A tryptophan in a beta strand of the target, a bacterial glycine betaine ABC transporter substrate-binding protein, sits at the heart of this site. A 68-residue minibinder starts out with several side chains gathered around it.

Target: AVEKPLVRIGARVFTEQTVLAEITAQYLRANGFDVRVTTGLGSNIARQAQETGQLDLMWEYTGVSLVSYNHIDERMPSAEATFARVKALDAKKGLIWLTPSKFSNTYALGLPKQVAEAYPQVNTISDLNQV

Starting binder: DVFFFIAFADDPDGPEGSPFSRRAFVLNRDTLSEEDREEVIEIAEELTEILDEAAATGNPFLLSLPFS

This is the structural model for those sequences.
């Protein structure tokens, strides 16, 4: 049978990206792909790895990419405008942006099943702060 | 089994201090074959929808993924 290829996922030194990368890795593996996750990357190193084809896939932030990677100082009027601009600019560099998530800032937490079941009252980031 | 428990909260400042910044997958156009790239895109968009649905409820959830 044809095996699916390795997908190389990166994450910067940033907790949210690291958790999202691991979630993505587990989901892709469930769909038959082999996955390698590289975490702890500096921003410029991660971006260079994306552009040169050393990484296949990464969660990234549209604002960071517009300002820091594309050097655009112009203030965008909306999230949609930010995405549209960075998508167009990065397409010229061989990068494809997918549909942005609708969730705002989040603190994604990885808990073992047994721990999550023992603390069913933990429903929000605020609840974790009270624990 | 290992489950990821994702807790979502509204934060008006957005990621890294920008209210207009959003997170999304970015992939390299050329590193995977066309067939594999299209499949990865479909899977990545599906995952984004799963995470968005969880965030819309405002409640954490157990994400159980099959392992093999």
């Amino acid at each position: 049978a044809v095996e699916k290829p390795l997908v190389r996922i990166g994450a910067r030194v940033f907790t949210e990206q690291t958790v999202l990368a691991e979630i993505t890795a587990q989901y892709l593996r469930a769909n038959g792909f082999d996955v390698r996750v590289t975490t702890g990357l500096g921003s410029n190193i991660a971006r260079q790895a994306q552009e040169t084809g050393q990484l296949d896939l990464m969660w990234e932030y549209t604002g960071v990419s517009l300002v820091s990677y594309n050097h655009i100082d112009e203030r965008m009027p909306s999230a949609e405008a930010t995405f549209a601009r960075v998508k167009a600019l990065d397409a010229k560099k061989g990068l494809i942006w997918l549909t942005p998530s609708k969730f705002s800032n989040t603190y994604a937490l990885g808990l073992p099943k047994q721990v999550a079941e023992a603390y069913p009252q933990v429903n929000t980031i605020s609840d974790l702060n009270q624990v | 089994d290992v489950f990821f428990f994702i807790a979502f909260a509204d934060d008006p400042d957005g990621p890294e201090g920008s209210p207009f910044s959003r997170r999304a997958f970015v992939l390299n156009r050329d590193t995977l074959s066309e067939e594999d790239r299209e499949e990865v895109i479909e899977i990545a968009e599906e995952l984004t929808e799963i995470l968005d649905e969880a965030a819309a409820t405002g409640n954490p959830f157990l994400l159980s993924l099959p392992f093999s």

That tryptophan is target W59. The binder's second strand, R23 to N28, runs between target segments D56–E60 and I96–S101 and forms backbone hydrogen bonds with both, while its first helix lies along the target helix bearing T24 and Y27. Every structure and outcome here is a computer prediction, and none has been measured. Each mutant is built from the best design so far and compared with it, and all edits are to the binder.

What happens with F25W, E39D, L47Y and D52E?

Prediction: The mutant ranks lower and is dropped. On the second strand, W25 keeps the phenylalanine's contacts and adds target L20 and M58. In the first helix, Y47 loses target T24, D39 loses the salt bridge to target K4, and E52 trades a hydrogen bond to target F103 for one to S101. Larger rings may fit poorly around target T24, though no edit is isolated.

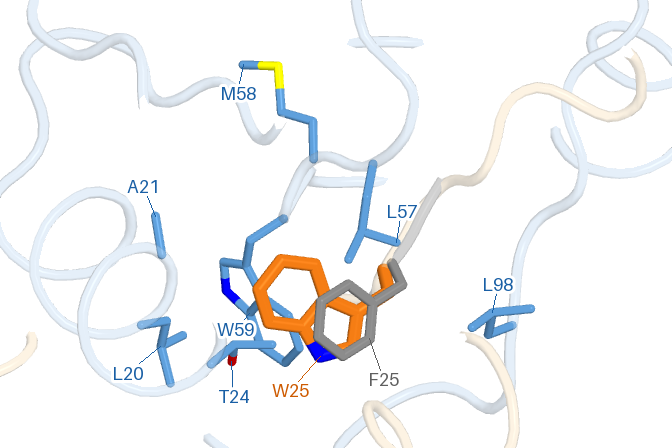
F25W beside target T24, L57, W59 and L98, with the old side chain gray, the new one orange and the target blue. Dashes in these pictures mark polar contacts in a single prediction; the text goes by what most predictions agree on, which may be fewer bonds.

How do I6V, A7S and R29D fare?

Prediction: The ranking holds about level, so the starting design stays. On the first strand, V6 settles against target A108 and L109, while S7 only brushes the surface. Loop residue D29 keeps the arginine's backbone bond to target G94 and its contact with I96, suggesting that charge matters little there.

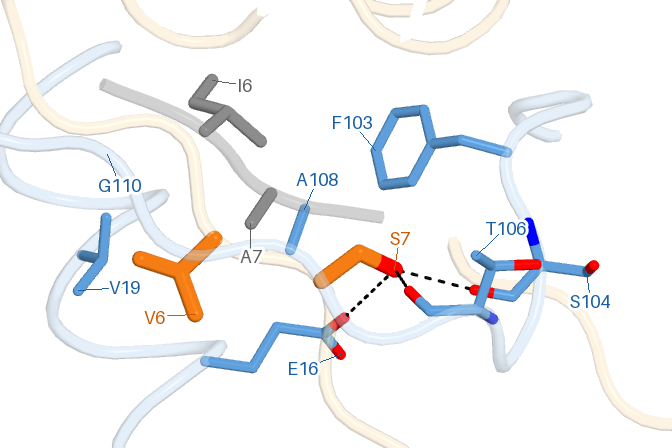
I6V and A7S near target V19, T106 and A108, with the old binder laid onto the new pose.

What about F4L, A24F, D36E and L65I?

Prediction: These edits are predicted to destabilize the complex sharply, and none is kept. A24, on the second strand, fits against target W97 and P100. Phenylalanine there also reaches target T62, F83 and T99, but may be too bulky for a strand held on both sides. I65 loses target Y27, L4 remains peripheral, and E36 still touches target P5.

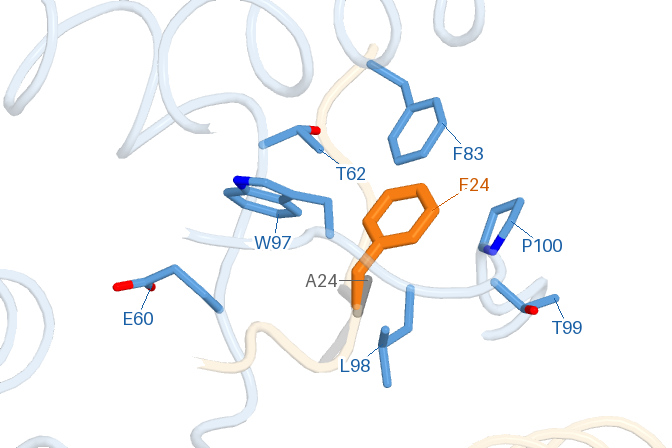
A24F among target T62, F83, W97 and P100.

Where do F20M, L27H, E39D and A44V leave the design?

Prediction: It ranks lower, and the edits are discarded. The ring of F20 spans the target's M76–A79 stretch, whereas methionine reaches only S78 and A79. H27 keeps its backbone bond but leaves target L57, D39 again loses target K4, and V44 makes only glancing contact. Reduced hydrophobic packing at 20 and 27 is a plausible cause.

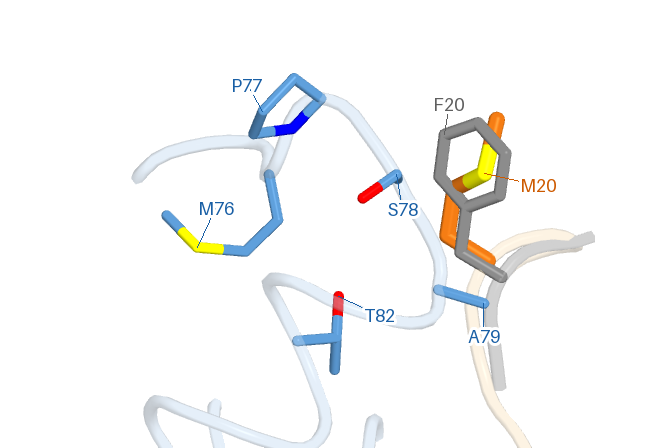
F20M beside target M76, P77, S78 and A79.

What follows from F3V, A7Y, D13A and R29M?

Prediction: The ranking is essentially unchanged, and nothing carries forward. Near the binder's N-terminus, V3 meets target A116 and Y7 pairs with the backbone of target Y107, without a net gain. Position 13 stays out of steady contact. M29 holds target G94 and I96 as arginine and aspartate do, consistent with a contact made largely by the backbone.

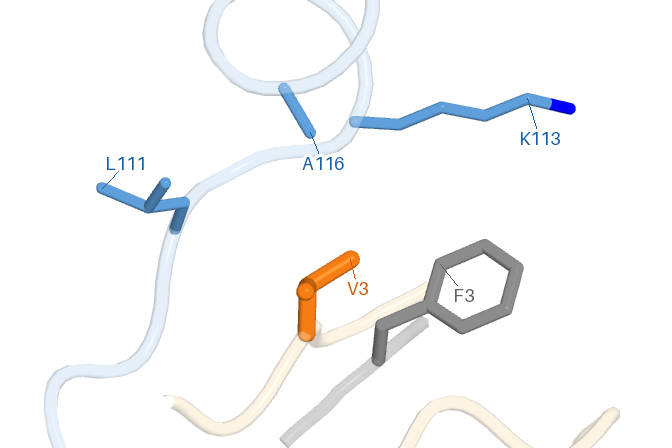
F3V near target L111, K113 and A116.

What do D1Q, I43L and E46R do?

Prediction: They are predicted to stabilize the complex, and this mutant becomes the best design so far. In the first helix, L43 touches the same target residues as isoleucine: Y27, L28, N31 and F33. R46 gives up a hydrogen bond to target Y27, Q1 makes no lasting contact, and binder E39 loses its salt bridge. Binder V40 gains target L57, among other small additions. Leucine's preference for helices may help, but the contacts do not clearly explain the gain.

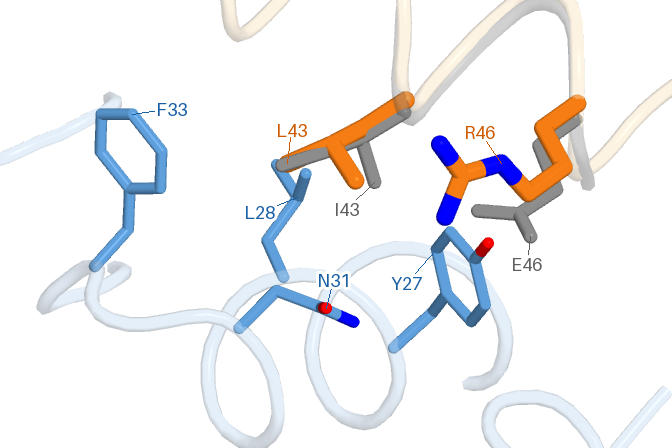
I43L and E46R beside target Y27, L28, N31 and F33.

How does the design respond to D10T, F20Q, L51R and L62P?

Prediction: The mutant ranks lower and is set aside. Q20 retains only target S78 from the phenylalanine's patch. R51, in the first helix, leaves target W59 and F103 to hydrogen-bond with T106, and binder R23 loses bonds to target S101 and F103. Polar side chains seem poor substitutes at these hydrophobic contacts. Positions 10 and 62 have no steady contact, though proline could disturb the second helix.

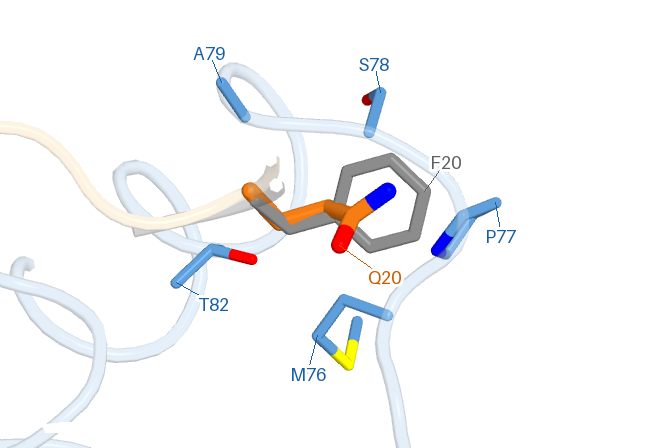
F20Q beside the target stretch from M76 to A79.

And F3L, L47S, L51N and L62K?

Prediction: The complex is predicted to be destabilized, so these edits go no further. S47 swaps leucine's packing against target I23, T24 and Y27 for a hydrogen bond to T24. N51 leaves target W59 and F103 for L20. L3 gains a backbone bond to target L111, and K62 stays clear. The new bonds probably cannot repay the loss of the leucines on the first helix.

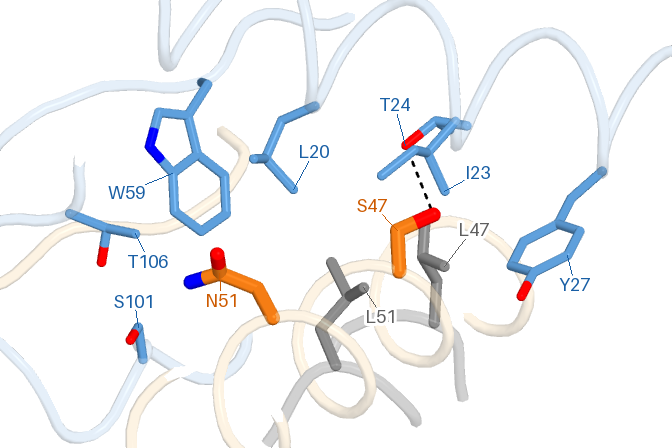
L47S and L51N among target L20, I23, T24, Y27 and W59.

What comes of F4E, I6R and E39L?

Prediction: The ranking hardly moves, and the best design so far stands. On the first strand, E4 reaches target L111 and A116, while R6 loses target V19. L39 rests against target F33 as glutamate does. The first strand appears to contribute little in this design, since it absorbs these new charges.

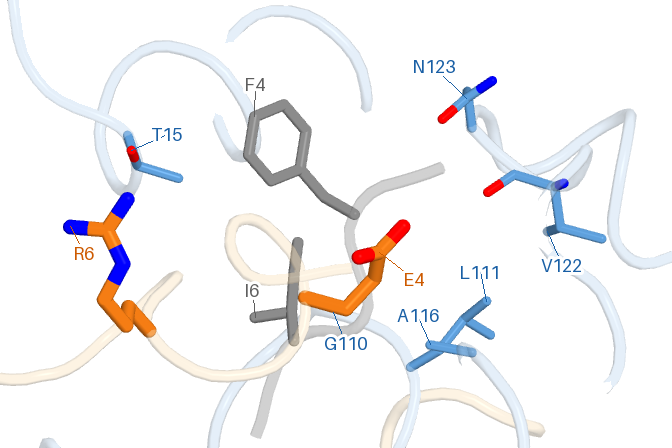
F4E and I6R near target T15, L111 and A116, with the old binder laid onto the new pose.

What is the effect of F8Q, F25Y and R29W?

Prediction: The mutant ranks far lower and is dropped. Y25 keeps its contacts and hydrogen-bonds to target T24, but burying a hydroxyl among hydrophobic residues may be costly. Loop residue Q8 loses target F103. W29 loses the backbone bond to target G94, and nearby binder T31 and L32 let go of target D56. Any of the edits could contribute.

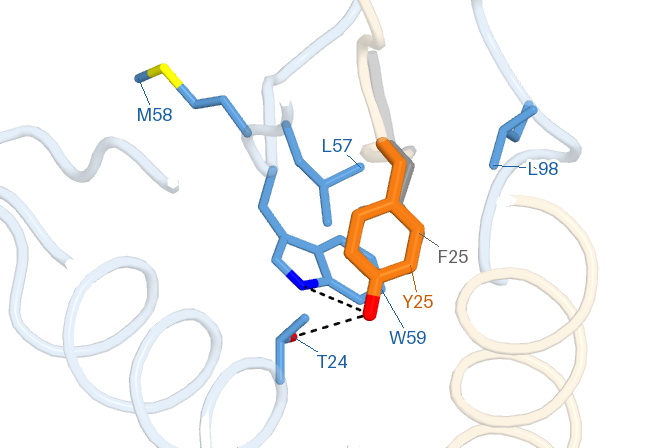
F25Y among target T24, L57, W59 and L98.

How do A9H, A24H, R29Y and L62H compare?

Prediction: A large destabilization is predicted, and the edits are not kept. Like phenylalanine, H24 extends to target T62 and F83, and it adds a hydrogen bond to the backbone of target L98. A ring may simply crowd this position. Y29 keeps its backbone bond but no longer rests against target G94, H9 grazes target N105, and H62 makes no steady contact.

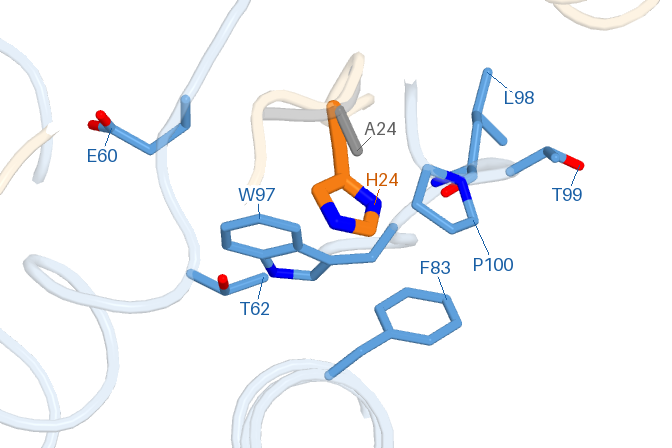
A24H among target T62, F83, W97 and L98.

What happens with A24P, F25Y and L27Q?

Prediction: This mutant falls far down the ranking and is discarded. It cannot be placed reliably on the target, so its contacts are unknown. All the edits lie on the second strand. Proline lacks the amide hydrogen used in strand pairing and could disrupt the link from position 24 to target E60, while Y25 and Q27 bring polar groups to positions that faced target L57.

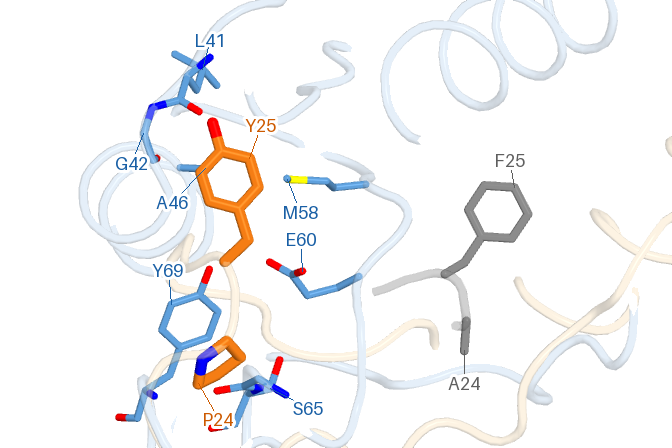
F25Y and A24P laid onto the earlier design's pose, with target M58, E60 and V64 among the residues drawn.

What about V26Y, V40Y and E45T?

Prediction: They are predicted to destabilize the complex greatly, and the best design so far stays. Y26 keeps valine's contacts on the second strand and extends to target R47 and Q50. Y40 adds a hydrogen bond to the backbone of target D56. Both rings may be too large for spaces that suit valine. Meanwhile T45, in the first helix, loses glutamate's hydrogen bonds to target T99.

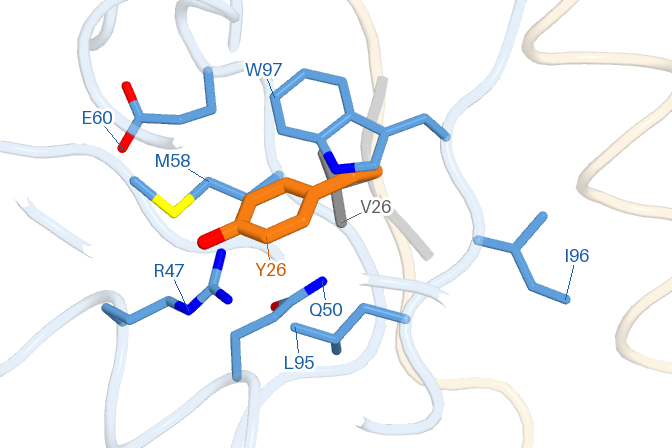
V26Y among target R47, Q50, M58, L95 and W97.

Where do V26L, L27E and L47Y lead?

Prediction: The result ranks far lower and is not carried on. No trustworthy pose emerges, so any explanation rests on the old contacts. L26 replaces a strand-favoring valine beside target L95 and W97, E27 puts a charge where leucine met target L57, and Y47 adds bulk facing target I23, T24 and Y27.

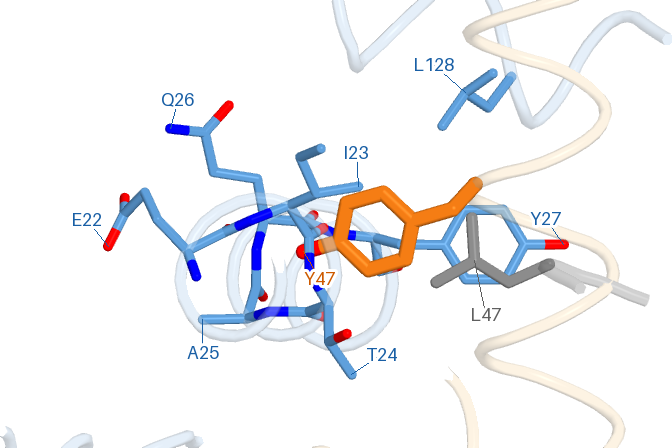
L47Y laid onto the earlier design's pose, beside target I23, T24 and Y27.

What do V2E, S64E, P66A and F67L bring?

Prediction: The mutant ranks higher and takes over as the best design so far. Positions 64, 66 and 67, in the second helix, had no steady target contact in the previous best. Now E64 meets target P112, A66 meets target Y27, and L67 lies against target Q26 and Y27. E2 stays clear. Removing proline may let the helix settle onto the target, though the credit is shared.

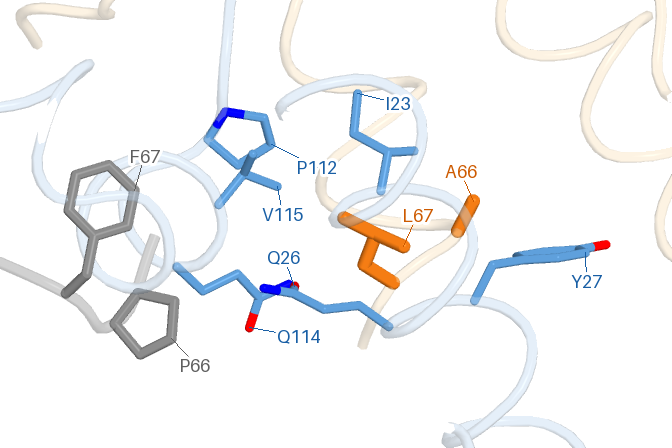
F67L and P66A near target Q26, Y27 and P112, with the old binder laid onto the new pose.

How do F25H, A54N and P60V fare?

Prediction: They are predicted to destabilize the complex and are left behind. H25 keeps the phenylalanine's neighbors and hydrogen-bonds to target T24 and W59, yet a polar ring probably suits this hydrophobic space less well. N54 loses a faint contact with target L109, and V60, in the second helix, loses target G110.

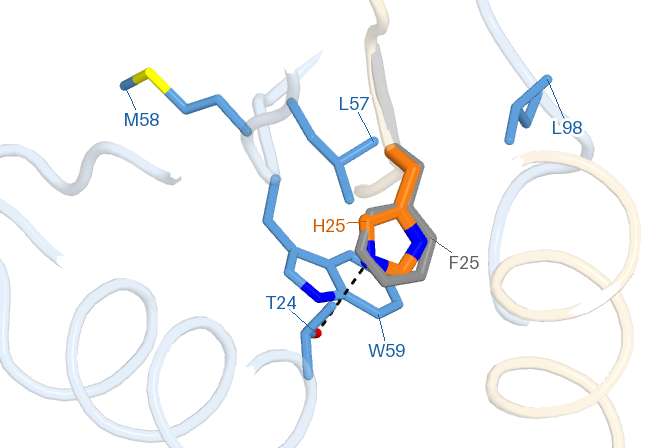
F25H among target T24, L57, W59 and L98.

What follows from F4Y, L32A, R46Q and L47F?

Prediction: The ranking drops steeply, and the mutant is set aside. Its position on the target is too uncertain to read contacts from. In the best design so far, F4 nestles against target L111, A116, V122 and L128, where a hydroxyl may be unwelcome. A32 shortens a side chain that touched target D56, and F47 could crowd the target helix. Q46 replaces an arginine that only skimmed target Y27.

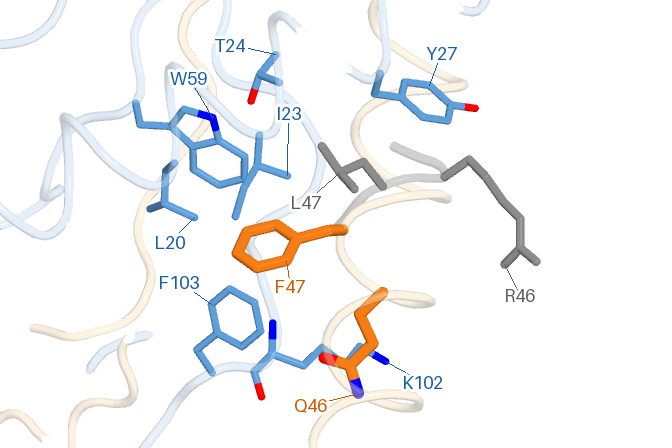
L47F and R46Q with target I23, T24, Y27 and W59.

The best design overall carries D1Q, I43L and E46R together with V2E, S64E, P66A and F67L. It ranks far higher than the start, and its interface is modelled with confidence.

Final binder: QEFFFIAFADDPDGPEGSPFSRRAFVLNRDTLSEEDREEVIELAERLTEILDEAAATGNPFLLELALS

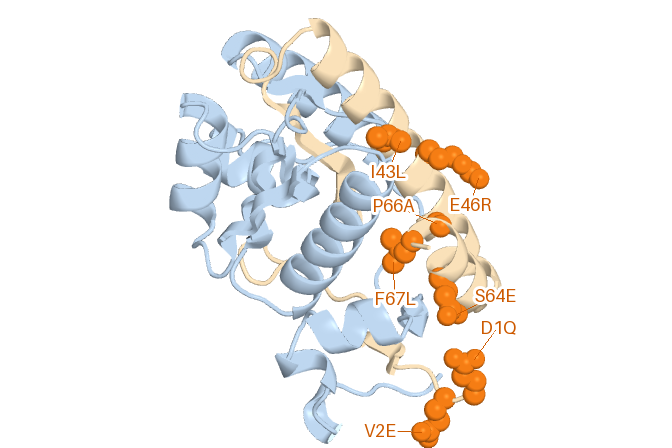
The whole final complex, with the target pale blue, the binder pale orange and the side chains that differ from the start as orange spheres.

So what does this target want? Because the edits came in groups, the lessons for single positions are inferences. Above all, the predictions favor an intact binder strand from R23 to N28, paired with the target on both sides. Along it they favor R23 for its salt bridge to target E16, a small A24, phenylalanine at 25 against target W59, and compact hydrophobic V26 and L27. Every mutant that alters positions 24 to 27 ranks lower, even when it adds contacts.

Around that strand, the predictions favor F20 across target M76–A79, E45 bonded to target T99, and leucines at 43, 47 and 51 facing target Y27, W59 and their neighbors. A66 and L67 suit the surface by target Y27. The first strand is tolerant in earlier designs, but pairs with target L109 and L111 in the final model and may matter more there. Position 29 accepts either charge or methionine, while aromatic residues there appear only in much lower-ranked mutants.

The changes the predictions disfavor are rings or proline at 24, larger or more polar rings at 25, aromatic bulk at 47, and trading hydrophobic packing at 20, 27, 47 or 51 for polar side chains.